# Swap by swap: a nanobody against a Salisaetaceae response regulator

The target is a two-component system response regulator from Salisaetaceae.

Target sequence: MSDRSDTSSSDSDTDPLSRSVLIVDDEPSIVAPLKFLMQQQGHSVRVVTTGEEVVPAMEKDRPDLVLLDVMLPEVTGYELCETIRGRGEWRDVKIIMLTVKSREADIEKGRALGADAYITKPFGIQDVLDTARRLLDPS

Starting nanobody, numbered sequentially: QLQLVESGGGLVQAGGSLRLSCTASGSPDVMGWFRQGPGKEREFVAVIVVADGTQYYVDSVKGRFTISRDNAKNTLYLQMNSLKSEDTAVYYCAALYESPDEDKRYWGKGTRVTVSS

Every structure and every effect described here comes from computational prediction, not from measurement.

## Round 1: G32N

G32N brings a large predicted loss. The binder's Gly32 only grazes target Phe36, and with asparagine there, the nanobody has no reliable placement on the target. Glycine has no side chain, so it may leave room that the target's ring needs. The starting sequence remains the working design.

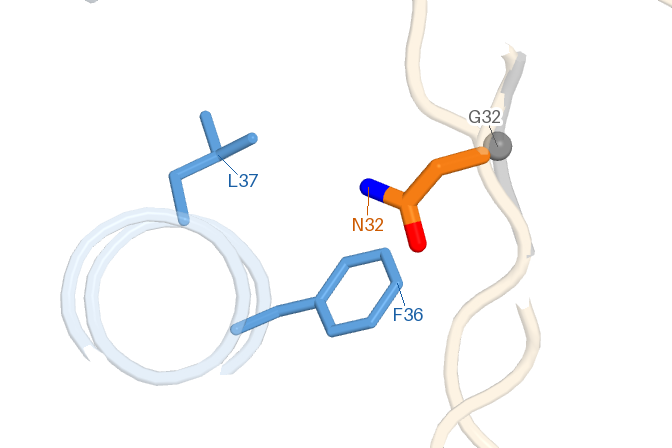
G32N laid onto the earlier pose, with the old residue in gray, the new side chain in orange and target Phe36 and Leu37 in blue. Dashes in these pictures mark polar contacts in a single prediction; the text follows the consensus of the predictions, so the two can differ.

## Round 2: Y56G+L96Q

Y56G+L96Q gives a large predicted loss and is dropped. The binder's Tyr56 rests against target Pro33 and Ile125 and hydrogen-bonds to the backbone of target Ser29, while its Leu96 lies against target Phe36. The swaps remove the tyrosine ring and turn a greasy side chain polar, and no convincing complex emerges. Either could be responsible.

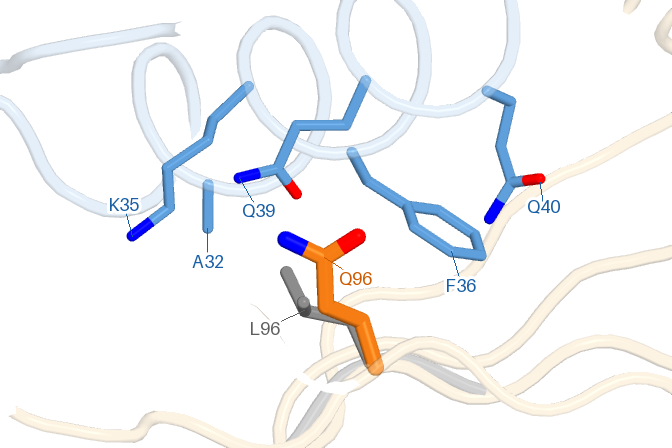
L96Q laid onto the earlier pose, near target Ala32, Lys35, Phe36, Gln39 and Gln40.

## Round 3: L96V

The result of L96V is a predicted loss. Valine still touches target Phe36, but the binder's Glu98 loses its packing and salt bridge with target Lys35, and its Val47 parts from target Leu37. A shorter side chain, branched close to the backbone, seems to support the surrounding contacts less well. The working design keeps leucine.

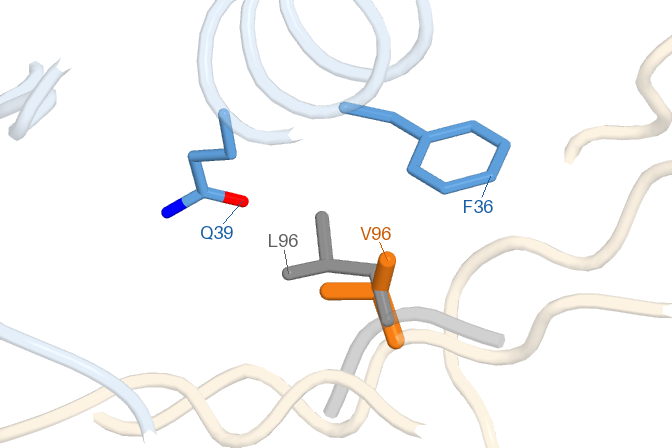
L96V beside target Phe36 and Gln39, with the old binder laid onto the new pose.

## Round 4: V47D+L96T+D103H

Together, V47D+L96T+D103H cause a large predicted loss. In the working design, Val47 meets target Phe36 and Leu37, Leu96 shares that phenylalanine, and Asp103 forms a salt bridge with target Lys35 and a hydrogen bond to target Gln39. The variant cannot be placed with confidence and is discarded. Polar groups on a hydrophobic patch and the removal of lysine's acidic partner are both plausible causes.

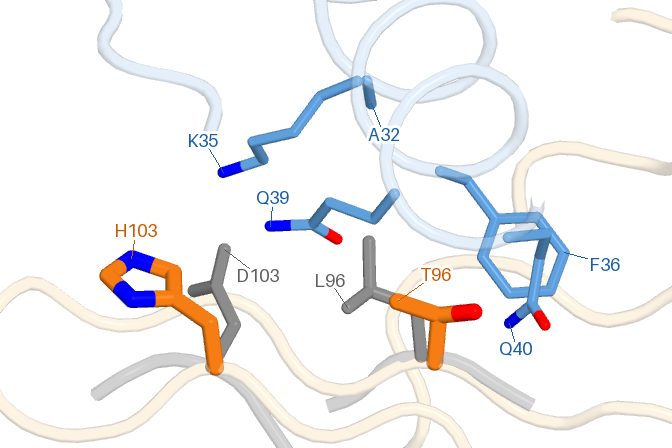
D103H and L96T laid onto the earlier pose, among target Ala32, Lys35, Phe36, Gln39 and Gln40.

## Round 5: V47L+L96D

V47L+L96D comes out as a predicted loss and is not kept. The binder's Leu47 reaches target Pro33 as well as Phe36 and Leu37, and its Asp96 stays against target Phe36, although a carboxylate is a poor partner for an aromatic face. The nanobody also shifts: its Phe44 leaves target Ile125, and its Arg105 leaves target Gln39 to hydrogen-bond with the backbone of target Phe36. An added contact need not mean a better overall fit.

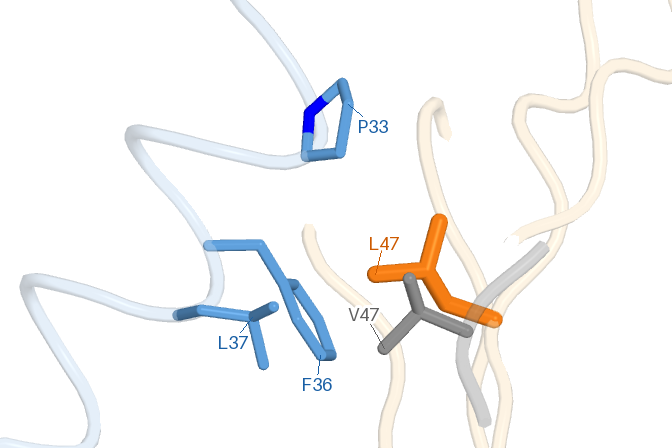
V47L with target Pro33, Phe36 and Leu37.

## Round 6: D103N

D103N alone produces a large predicted loss. The binder's Asp103 pairs with target Lys35 and hydrogen-bonds to target Gln39, whereas the asparagine variant has no dependable binding arrangement. Asparagine is nearly the same size and can still form hydrogen bonds, so the missing negative charge is the likely cause. Aspartate stays.

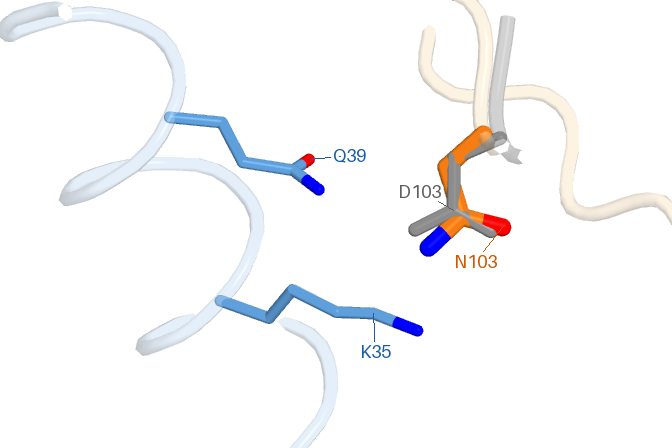
D103N laid onto the earlier pose, next to target Lys35 and Gln39.

## Round 7: Y56F+A94G+D103K

With Y56F+A94G+D103K, the predicted loss is large. The binder gives up the Tyr56 hydroxyl, the likely donor to the backbone of target Ser29, and the Ala94 methyl that touches target Phe36. It also takes on a positive charge where it faced target Lys35. The modelled complex becomes uncertain, and the swaps are dropped. Round 6 makes the charge reversal a strong suspect without clearing the others.

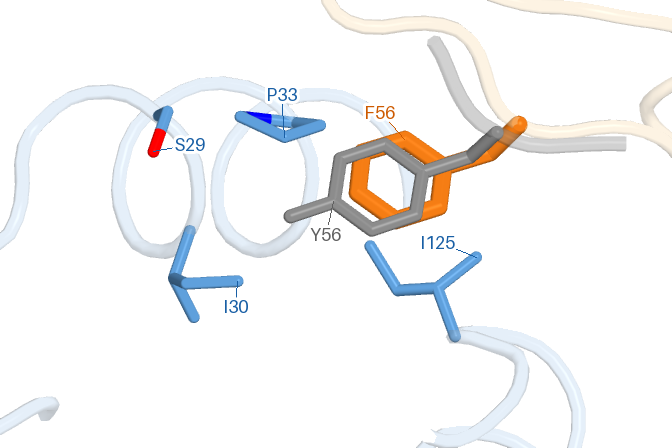
Y56F with target Ser29, Ile30, Pro33 and Ile125.

## Round 8: L96F+S99T

L96F+S99T delivers a predicted gain. Where leucine met only target Phe36, the binder's Phe96 spans target Lys35, Phe36 and Gln39. Nearby, binder Val30, Glu98 and Asp103 add packing against target Pro33, Ala32 and Gln39 respectively, though binder Val47 slips off target Leu37.

Neither serine nor threonine at binder position 99 keeps in contact with the target. The broader ring is therefore the likelier source of the gain, but the swaps are not tested separately. Both enter the working design.

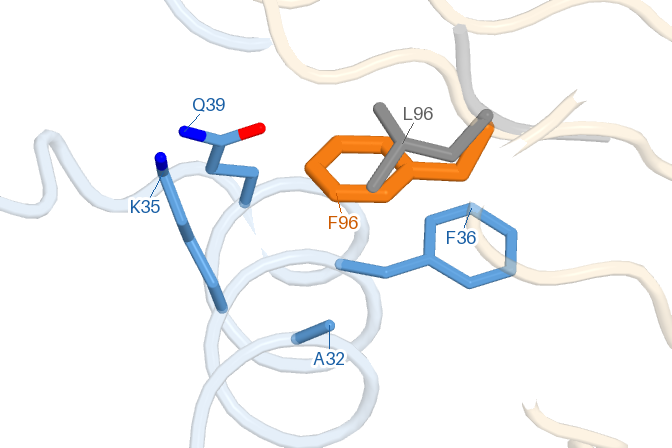
L96F among target Ala32, Lys35, Phe36 and Gln39, with the old binder laid onto the new pose.

## Round 9: F96R+R105I

F96R+R105I leaves the prediction about level. The binder's Arg96 still lies along target Lys35 and Phe36 and hydrogen-bonds to target Gln39, but it puts positive charge near that lysine, whose salt bridge with binder Glu98 disappears. At binder position 105, isoleucine trades arginine's hydrogen bonds to target Gln39 and Gln40 for packing that extends to the latter. Benefits and costs may cancel, and the working design is unchanged.

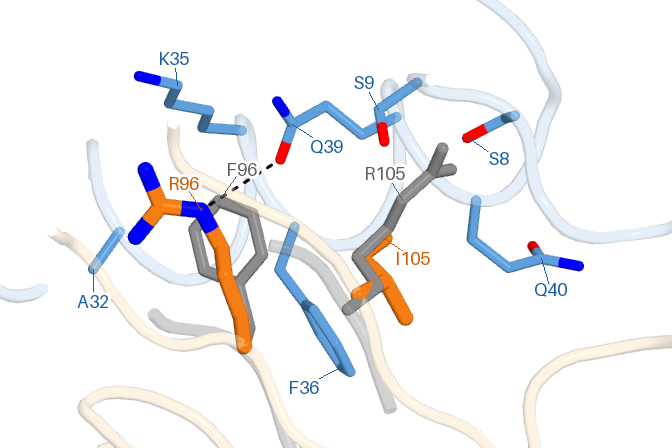
R105I and F96R with target residues including Lys35, Phe36, Gln39 and Gln40.

## Round 10: K104Y

K104Y makes no clear predicted difference and is not adopted. The binder's Lys104 has no lasting partner, while tyrosine reaches target Thr7. Elsewhere, binder Val47 regains target Leu37, and binder Asp103 loses its packing against target Gln39. The threonine lies in the target's polar, probably flexible N-terminal stretch, where a contact may be worth little.

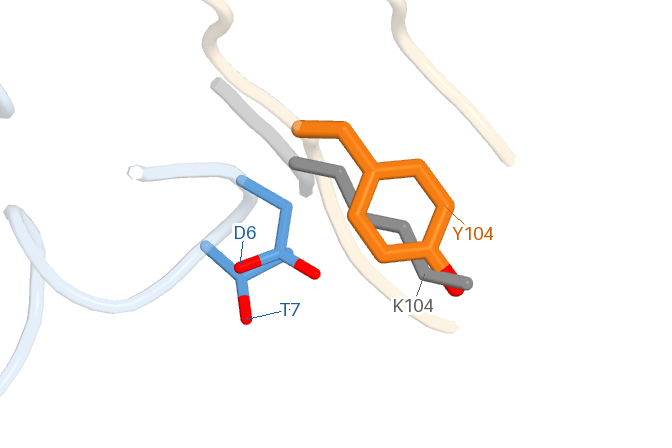
K104Y with target Asp6 and Thr7.

## Round 11: E102G

A predicted gain follows from E102G, which joins the working design. Neither glutamate nor glycine at this binder position consistently touches the target, so the contacts do not explain the result. Glycine might let the loop carrying binder Asp103 settle more easily, but that is conjecture.

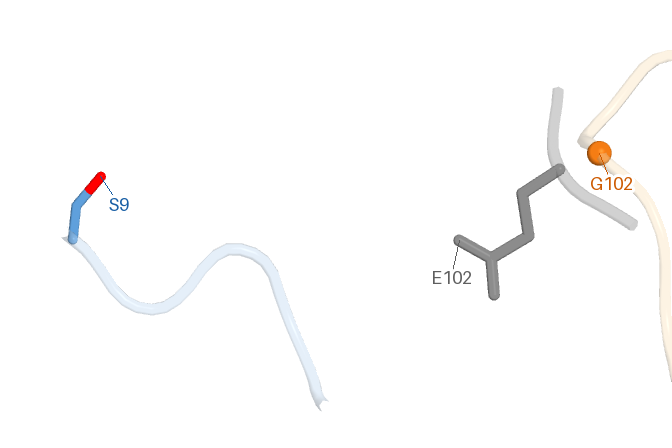
E102G with target Ser9.

## Round 12: T54S+Y56F+E98Y

T54S+Y56F+E98Y ends in a large predicted loss and is set aside. The binder's Thr54 only brushes target Ser29, but its Tyr56 hydrogen-bonds to that serine's backbone, and its Glu98 lies against target Ala32 and forms a salt bridge with target Lys35. Without the hydroxyl and the acid, the variant finds no trustworthy position. Either removal could account for this.

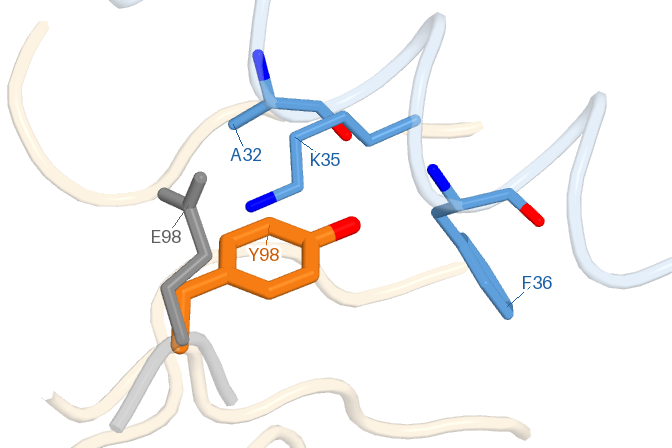
E98Y laid onto the earlier pose, near target Ala32, Lys35 and Phe36.

## Round 13: D52S+E98R

For D52S+E98R, the outcome is a large predicted loss. The binder's Asp52 hardly meets target Ser29, whereas its Glu98 is a charge partner of target Lys35. Arginine would turn that attraction into repulsion, the more probable reason that no credible complex is modelled. Neither swap is kept.

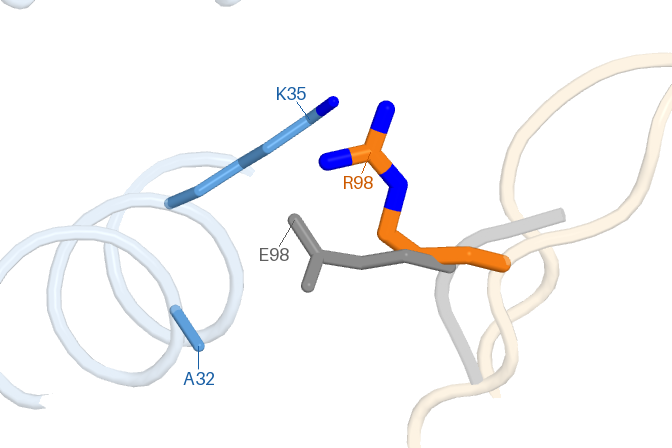
E98R with target Ala32 and Lys35.

## Round 14: Q55T+D101E+R105I

Q55T+D101E+R105I yields a predicted gain, and all three swaps are carried forward. Binder positions 55 and 101 have no persistent target contact before or after. By now, the binder's Arg105 simply leans on target Phe36 and Gln39, without its earlier hydrogen bonds. Isoleucine preserves that packing and adds target Gln40.

A compact hydrophobic side chain may suit this spot, but the credit cannot be assigned to one swap, and R105I brings no net gain alongside F96R in round 9.

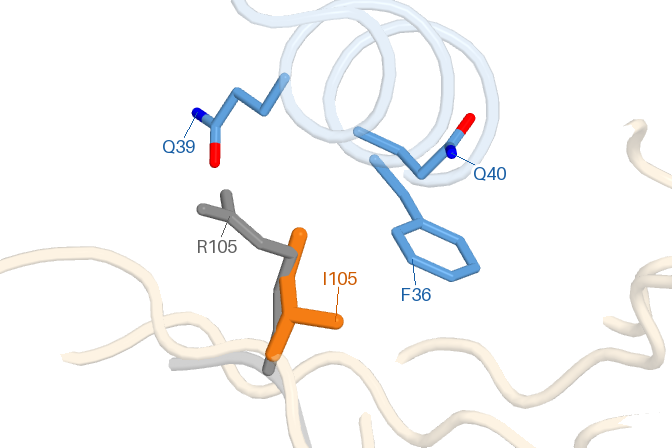
R105I with target Phe36, Gln39 and Gln40.

## Round 15: V47W+D103L

V47W+D103L incurs a large predicted loss and is rejected. The binder's Val47 sits against target Phe36 and Leu37, where tryptophan may be too bulky. Leucine at binder position 103 can reproduce neither aspartate's salt bridge with target Lys35 nor its hydrogen bond to target Gln39. The placement becomes unreliable, as it does in each earlier round that removes this acid.

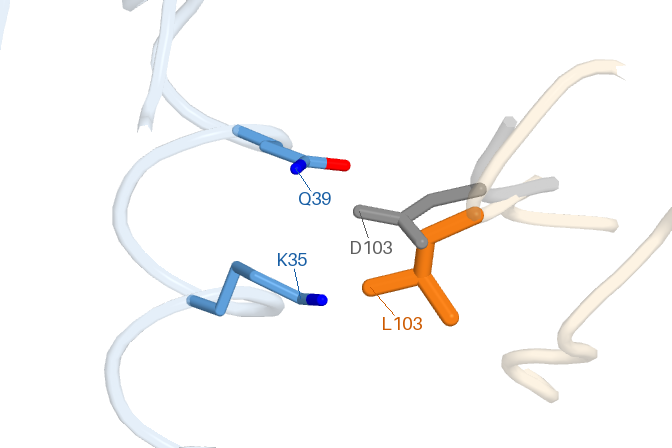
D103L laid onto the earlier pose, beside target Lys35 and Gln39.

## Round 16: G53D+F96Y+Y97R

After G53D+F96Y+Y97R, the prediction is essentially unchanged. Like phenylalanine, the binder's Tyr96 covers target Lys35, Phe36 and Gln39, and it adds a hydrogen bond to the glutamine. Binder positions 53 and 97 still have no regular partner, and binder Glu98 loses its packing against target Lys35. Either ring appears acceptable, with no evident reward for the hydroxyl. The working design stands.

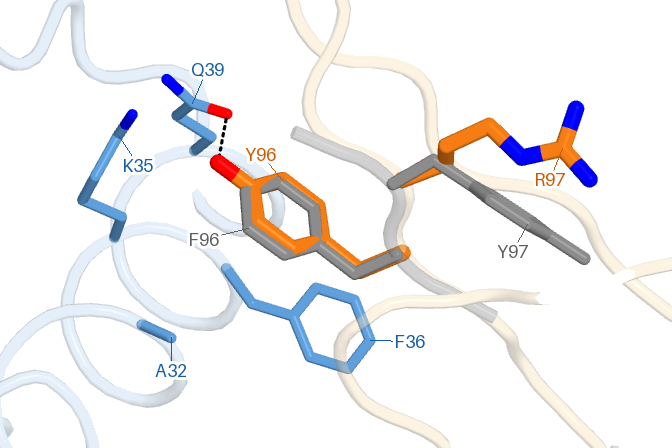
F96Y and Y97R with target Ala32, Lys35, Phe36 and Gln39.

## Round 17: D52S+Y97R

D52S+Y97R shows neither a predicted gain nor a loss and is not taken up. The binder's Ser52 turns a glancing contact with target Ser29 into a hydrogen bond, its Arg97 finds no stable partner, and its Glu98 again loses packing against target Lys35. The new bond may merely replace one to water. Because D52S is tolerated here, E98R looks more clearly responsible for round 13.

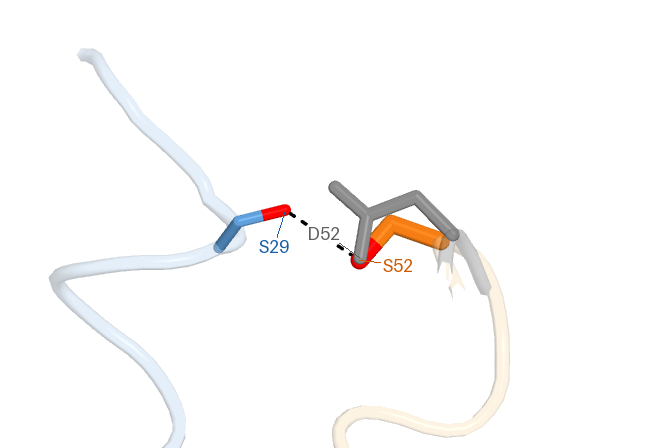
D52S beside target Ser29, with the old binder laid onto the new pose.

## Round 18: Y56H+D103E+I105L

Y56H+D103E+I105L leads to a large predicted loss and is dropped. The binder's His56 still meets target Pro33 and Ile125 but lacks the hydrogen bond to target Ser29. Its Glu103 retains the salt bridge with target Lys35 and the hydrogen bond to target Gln39. Its Leu105 holds target Phe36 but lets go of target Gln39 and Gln40, and its Glu98 loses packing against the lysine. Each swap looks conservative, yet their effects on reach and shape may add up.

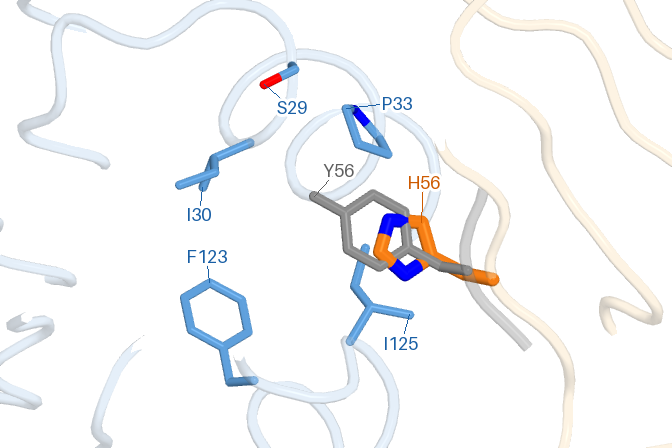
Y56H with target Ser29, Ile30, Pro33, Phe123 and Ile125.

## The resulting design

The best design is the one from round 14, carrying Q55T+L96F+S99T+D101E+E102G+R105I. It shows a large predicted gain over the start, and its interface is modelled with confidence.

Final sequence: QLQLVESGGGLVQAGGSLRLSCTASGSPDVMGWFRQGPGKEREFVAVIVVADGTTYYVDSVKGRFTISRDNAKNTLYLQMNSLKSEDTAVYYCAAFYETPEGDKIYWGKGTRVTVSS

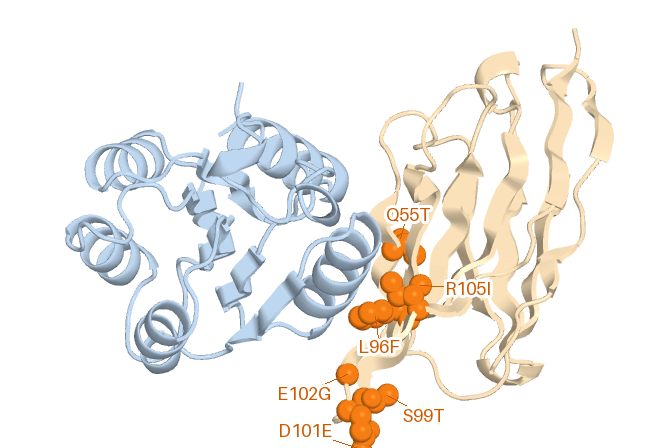
The whole final complex, with the target in pale blue, the binder in pale orange and the side chains that differ from the start as orange spheres.

## What this target wants from a binder

The predictions favor close hydrophobic cover over the target's helical patch of Pro33, Phe36 and Leu37. Binder Val30, Phe34, Phe44, Val47 and Val49 supply much of it. Binder position 96 does well with an aromatic ring spanning target Lys35, Phe36 and Gln39, while shortening the original leucine to valine costs. Binder Ile105 joins Trp107 against target Gln40, although the support for isoleucine comes from a combined swap.

They also favor negative charge facing target Lys35. The clearest case is binder Asp103, where even asparagine causes a large predicted loss, and combined swaps suggest keeping binder Glu98 too. Tyrosine is preferred at binder position 56, where it both packs against the target and bonds to its backbone. Every variant replacing it fares much worse, though none replaces it alone.

Glycine is favored over asparagine at binder position 32, probably for space, and over glutamate at 102, for reasons the contacts do not show. The predictions argue against neutralizing or reversing the acids at binder positions 98 and 103 and, less directly, against charge or extra bulk at 47. New hydrogen bonds and peripheral contacts show no clear benefit in the variants tried, so the favored approach is to protect the charge pairs and refine the packing around target Phe36.